Student: How can a nanobody grip a mostly helical surface where leucines and aromatic rings lie beside charged arginines? The site is on methylated-DNA--[protein]-cysteine S-methyltransferase from Candidatus Acetothermia bacterium.

The target sequence is: MPTEGAPILEILRRELNEYFLGQRADFTVPLSLSGPPFFLRVWEELRRIPYGERITYGELASSMGRPGAARAVGQALARNPLPILIPCHRVVGKHGLGGFGPGLHWKKRLLELEQTYREKFSPR

The starting nanobody is: DVQLVESGGGLVQPGGSLRLSCAASESISDIYVLAWYRQGPGEQRELVAVILGDDVAAYADSVKGRFTISRDNAKNMVYLLMSNLRPEDTAVYYCNRGDKSPWGQGTQVTVSS

Tutor: It has to cover greasy side chains without stranding the charges. All structures and binding effects here come from computer modelling, not measurement. Numbering runs sequentially along each chain, with no antibody scheme, and each mutant is compared with the baseline, the best design so far.

Student: What do the nanobody mutations Y32F, V33I and L52I do together?

Tutor: They are predicted to be neutral, so the baseline stays. In CDR1, Phe32 touches target Phe20, Ile84 and Trp106 just as tyrosine does. Ile33 keeps target Leu16 but loses Arg13, while Ile52 in CDR2 still meets Leu16. These conservative swaps cover much the same surface.

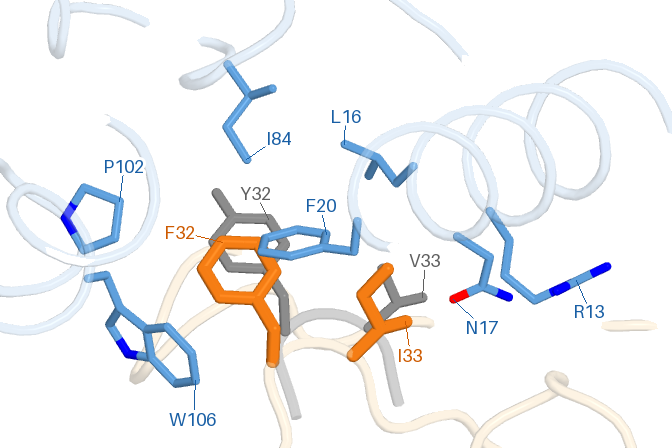
Y32F and V33I near target Leu16, Phe20 and Trp106, with old side chains gray, new ones orange and target residues blue. The close-ups each come from a single predicted structure, whose polar contacts are dashed; the text goes by what most predictions agree on, which may be fewer bonds.

Student: What about Y32K with D99W in CDR3?

Tutor: The prediction is strongly deleterious, with no reliable binding pose. Lysine may bring an unwelcome charge to the hydrophobic patch that Tyr32 covers. But tryptophan also adds bulk where Asp99 only grazes target Arg13 and Asn17, so either could be responsible.

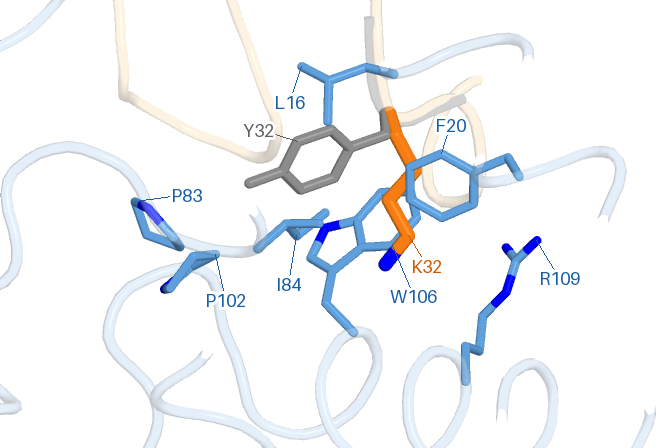
Y32K overlaid on the baseline pose, near target Phe20, Ile84 and Trp106.

Student: And V56L in CDR2?

Tutor: That is predicted to be beneficial, and it joins the baseline. Val56 rests against target Pro83, whereas Leu56 reaches Met1 and Leu82. The longer side chain probably buries more nonpolar surface.

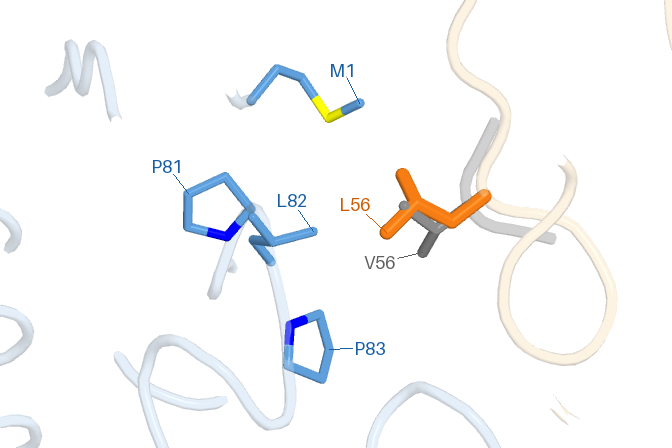
V56L beside target Met1, Leu82 and Pro83.

Student: How does Y32F fare alone?

Tutor: It is predicted to be deleterious. The ring keeps the same neighbours, so its own contacts don't explain this. Elsewhere, nanobody Asp54 gains a hydrogen bond to target Trp106, but Leu56 loses Met1 and Leu82, and nanobody Lys64 loses a salt bridge to target Glu4. The whole fit may shift.

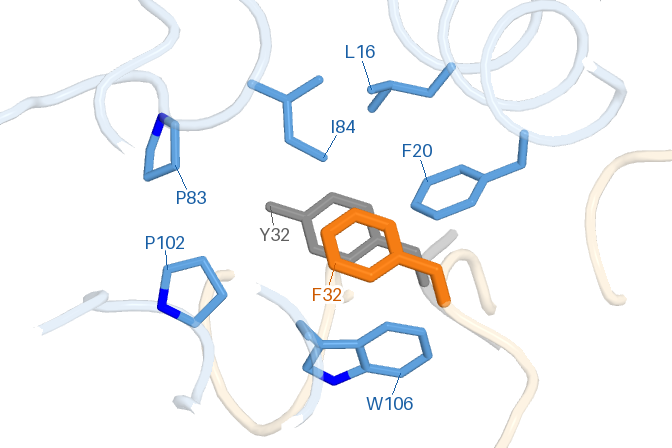
Y32F among target Phe20, Ile84 and Trp106.

Student: Suppose we combine Y32R, L52Q and Y59W.

Tutor: A large deleterious effect is predicted, and no convincing complex forms. Tyr32 and Leu52 cover hydrophobic target residues, which a charge and an amide probably suit poorly. CDR2's Tyr59 only brushes target Glu4 and Leu9, but tryptophan there cannot be cleared of blame.

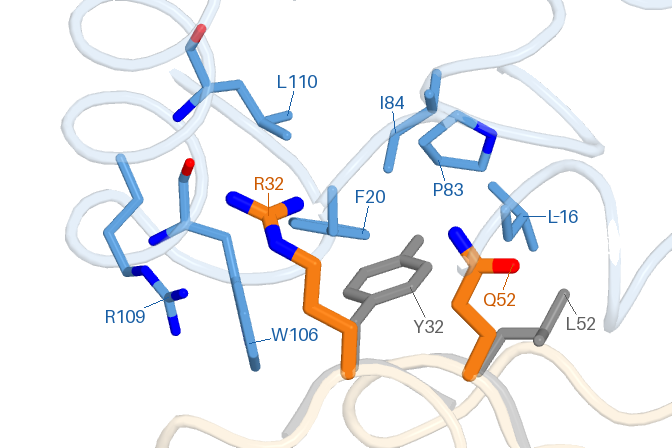
Y32R and L52Q placed on the baseline pose, near target Leu16, Phe20 and Trp106.

Student: What happens with D30E and Y32F?

Tutor: This pair is also predicted to be deleterious. Glu30 in CDR1 keeps the salt bridge to target Arg109 but lacks the backbone hydrogen bond that Asp30 makes. Phe32 keeps its partners, while Leu56 again leaves Met1 and Leu82. Since Y32F alone is already unfavorable, glutamate may not be the cause.

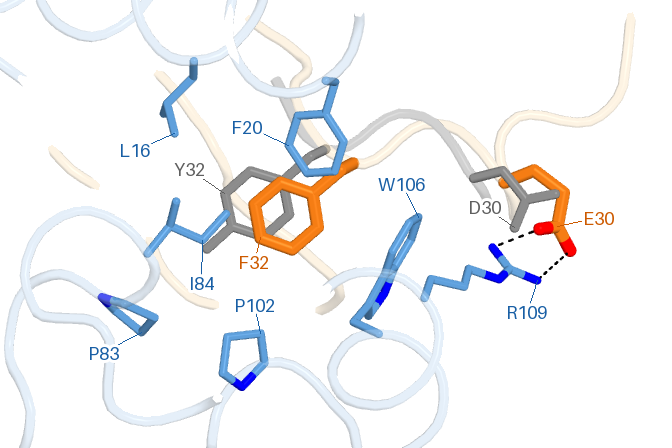
D30E and Y32F with target Phe20, Trp106 and Arg109.

Student: And G53L, in CDR2?

Tutor: It is predicted to be severely deleterious, leaving no dependable pose. Gly53 has only slight contact with target Trp106. Perhaps leucine doesn't fit among these particular neighbours, or the loop relies on glycine's flexibility.

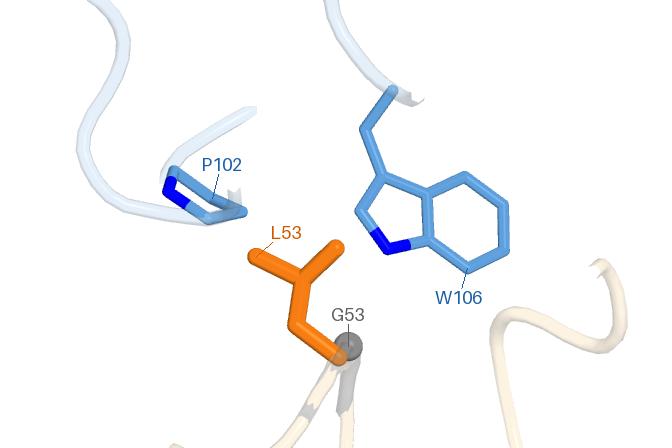
G53L superimposed on the baseline pose, beside target Pro102 and Trp106.

Student: What if Y32F, L52I and G53L come together?

Tutor: The combination is predicted to be beneficial, and all three enter the baseline. Leu53 nestles against target Phe20, Ile84, Pro102 and Trp106. Phe32 trades Ile84 for Arg109, and Ile52 adds Phe20 to its Leu16 contact. Nanobody Asp54 gains a hydrogen bond to Trp106, though Asp30 loses its backbone bond to Arg109.

Y32F and G53L are each unfavorable alone on the same baseline, so these mutations seem to depend on one another. Phe32 may vacate space near Ile84 for Leu53, but the part played by L52I is not isolated.

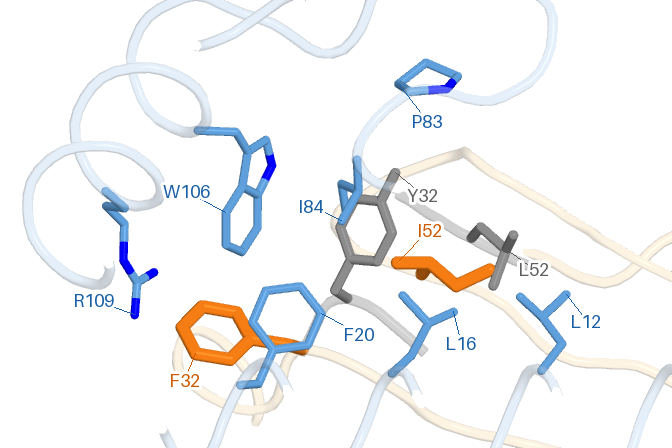
Y32F and L52I near target Leu16, Phe20, Ile84 and Trp106.

Student: What does R97S do in CDR3?

Tutor: The predicted effect is neutral, and Arg97 stays. Its backbone hydrogen bond to target Asn17 disappears, with serine merely skimming Arg13. Nanobody Gly98 loses its bond to Arg13 too, while Asp30 regains the one to Arg109, which may partly compensate.

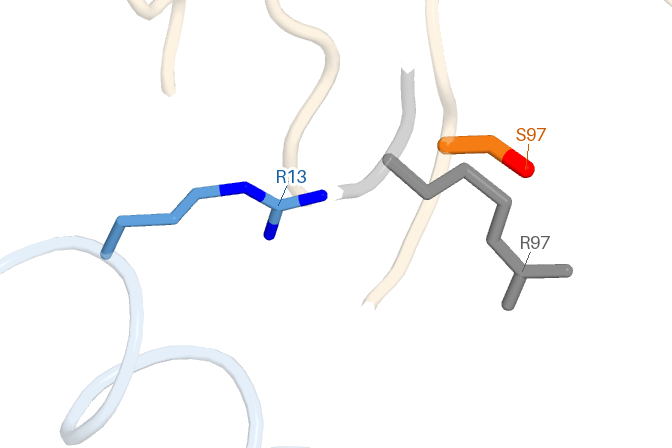
R97S beside target Arg13.

Student: How about V33L with D55S?

Tutor: They are predicted to be beneficial, and both are carried forward. Leu33 keeps valine's contacts with target Leu16 and Phe20 and also reaches Arg13, whose long stem offers nonpolar surface. Nanobody Leu53 gains target Phe100 and Gly98 bonds to Asn17, although framework Tyr37 loses its hydrogen bond to Arg13. Position 55 in CDR2 makes no stable contact either way, but removing its charge could still matter.

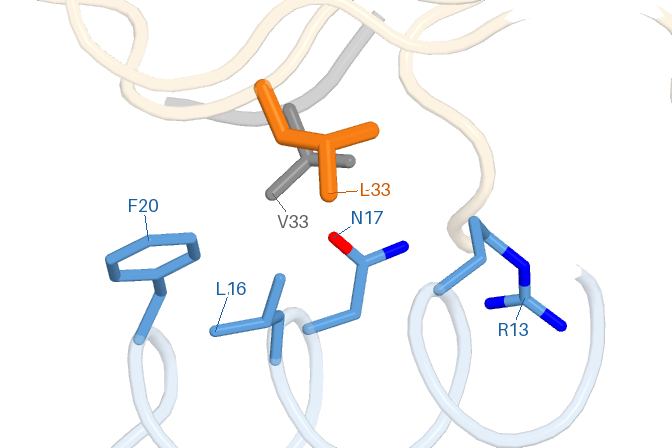
V33L against target Arg13, Leu16 and Phe20.

Student: And L53M?

Tutor: It comes out neutral in the prediction, so leucine remains. Methionine retains target Ile84, Phe100, Pro102 and Trp106 and gives up Phe20. The pocket now seems to accept either hydrophobic side chain.

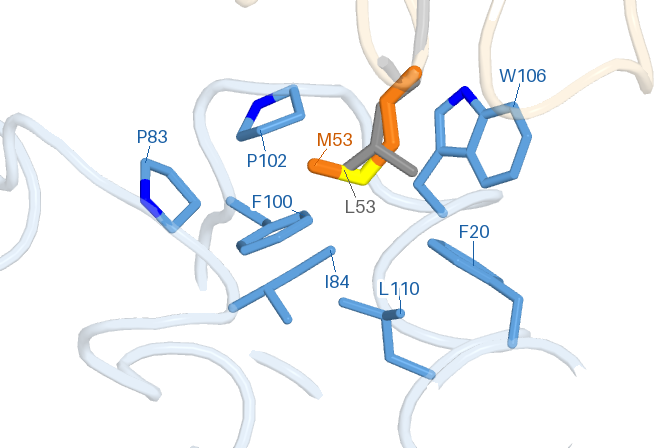
L53M among target Phe20, Ile84, Phe100, Pro102 and Trp106.

Student: What about D54I next door?

Tutor: This is predicted to be neutral and is not kept. Asp54 touches and hydrogen-bonds to target Trp106, while isoleucine lies against Trp106 and Pro102. Added nonpolar contact plausibly offsets the lost bond.

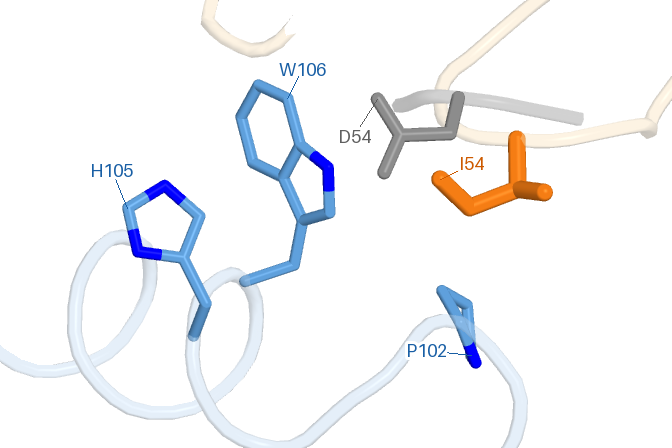
D54I near target Pro102 and Trp106.

Student: How do I52L and L56A fare?

Tutor: The model predicts a strongly deleterious effect. Leu52 keeps target Leu16 but swaps Phe20 for Ile84. Leu56 lies on target Pro83 and Pro102 in this baseline, whereas alanine hardly reaches Pro83. Nanobody Asp54 also loses its packing against Trp106. Both mutations could loosen CDR2, and their shares can't be separated.

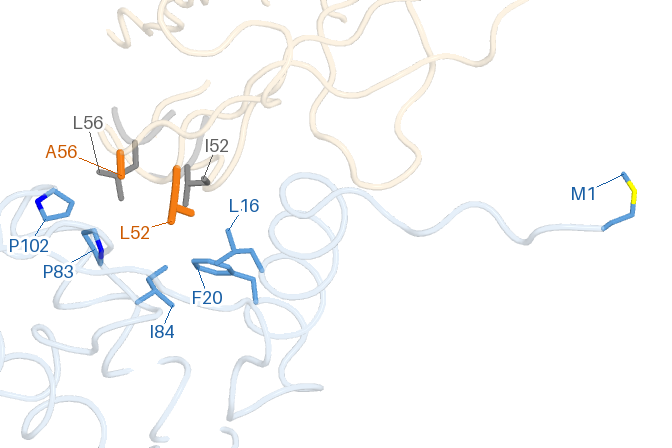
I52L and L56A with target Leu16, Phe20, Pro83 and Pro102.

Student: Consider F32S, A57L and G98D.

Tutor: That mutant is predicted to be deleterious. Ser32 still meets target Phe20 and Trp106 but not Arg109. Asp98 lacks glycine's backbone hydrogen bonds to target Arg13 and Asn17, perhaps because a side chain disturbs that close approach. Position 57 in CDR2 has no lasting contact before or after.

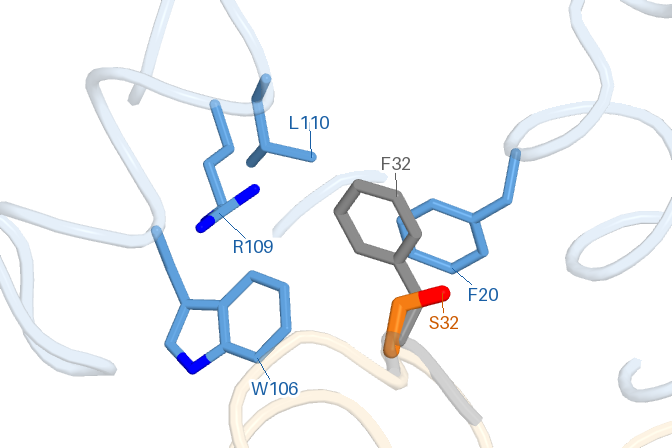
F32S near target Phe20, Trp106 and Arg109.

Student: What about F32G with L33F?

Tutor: A deleterious effect is predicted here too. Gly32 loses target Arg109 and scarcely meets Phe20 or Trp106. Phe33 keeps Arg13 and Leu16 but misses Phe20, and nanobody Gly98 loses its bond to Asn17. Leaving Phe20 less covered may be the cost.

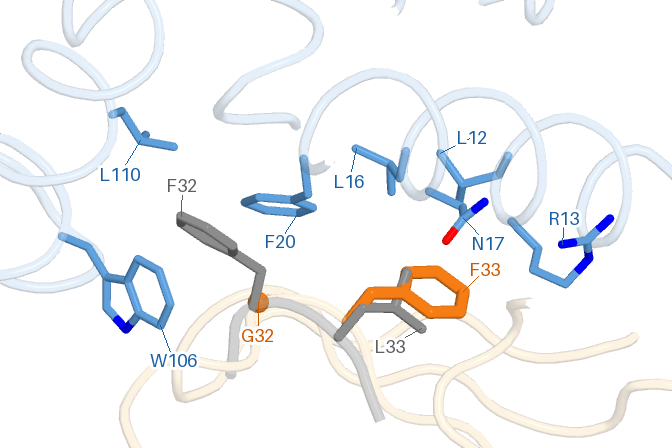
F32G and L33F with target Arg13, Leu16, Phe20 and Trp106.

Student: And S29K with F32A?

Tutor: Together they are predicted to be neutral, leaving the baseline unchanged. Ala32 loses target Arg109 but still sits against Phe20 and Trp106. In CDR1, Ser29 grazes Trp106, and lysine adds only a light touch on target His105. A ring at position 32 thus appears dispensable, at least alongside Lys29.

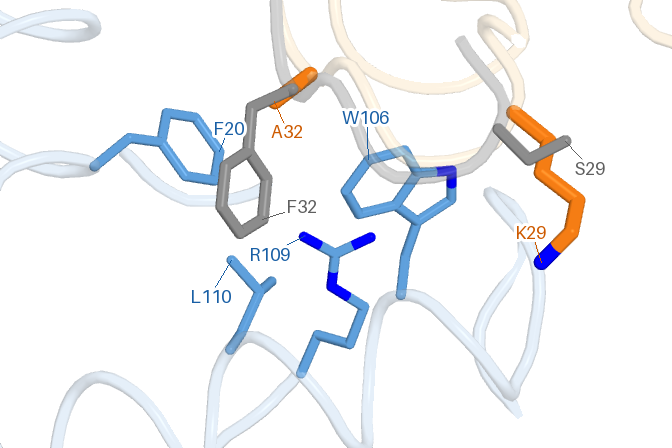
S29K and F32A, with target Phe20, Trp106 and Arg109.

Student: What do F32L and D54S do?

Tutor: They are predicted to be deleterious. Leu32 keeps all of phenylalanine's partners, and Ser54 still hydrogen-bonds to target Trp106 but no longer packs against it. That loss may matter, since the neutral Ile54 preserves the packing, though a poorer fit of Leu32 is also possible.

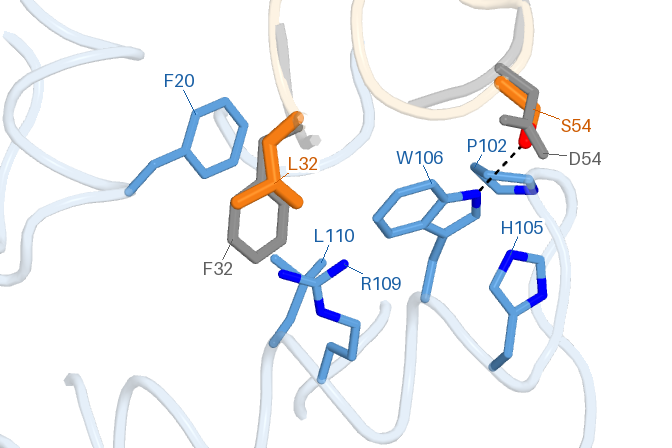
F32L and D54S near target Phe20, Trp106 and Arg109.

Student: Which design is best overall?

Tutor: The one carrying Y32F, V33L, L52I, G53L, D55S and V56L. It is predicted to bind far better than the starting nanobody, with a confidently modelled interface.

Its sequence is: DVQLVESGGGLVQPGGSLRLSCAASESISDIFLLAWYRQGPGEQRELVAVIILDSLAAYADSVKGRFTISRDNAKNMVYLLMSNLRPEDTAVYYCNRGDKSPWGQGTQVTVSS

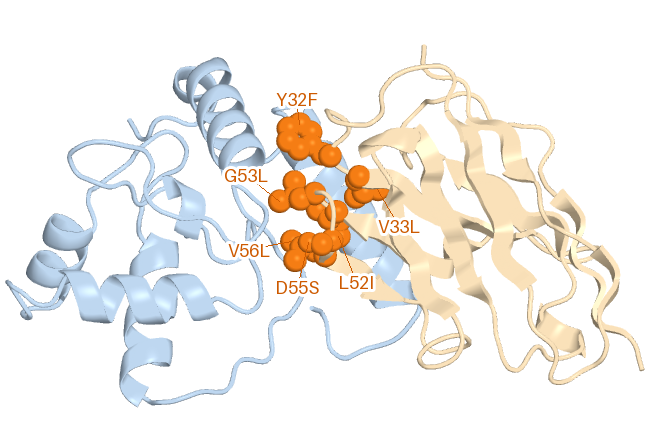
The final complex, with the target pale blue, the nanobody pale orange and side chains that differ from the start as orange spheres.

Student: So what does this target want from a binder?

Tutor: The predictions favor a continuous hydrophobic face built from CDR1 and CDR2. Nanobody Leu33 and Ile52 cover target Leu16 and Phe20. Leucine or methionine at 53 fills the pocket by Ile84, Phe100, Pro102 and Trp106, with leucine succeeding only once positions 32 and 52 change too. Leu56 covers Pro83 and Pro102. Phe32 lies against Phe20 and Trp106, though alanine can be tolerated, and aspartate or isoleucine at 54 can pack against Trp106.

Around that core, the favored design pairs Asp30 with target Arg109, bonds the backbone of Gly98 to Arg13 and Asn17, and rests Leu47 and Val50 on Leu9 and Arg13.

The predictions argue against a positive charge at 32, a polar residue at 52, alanine at 56 and aspartate at 98, though each appears only alongside other mutations. They also warn against judging neighbouring positions separately, because mutations that are unfavorable alone can fit well together.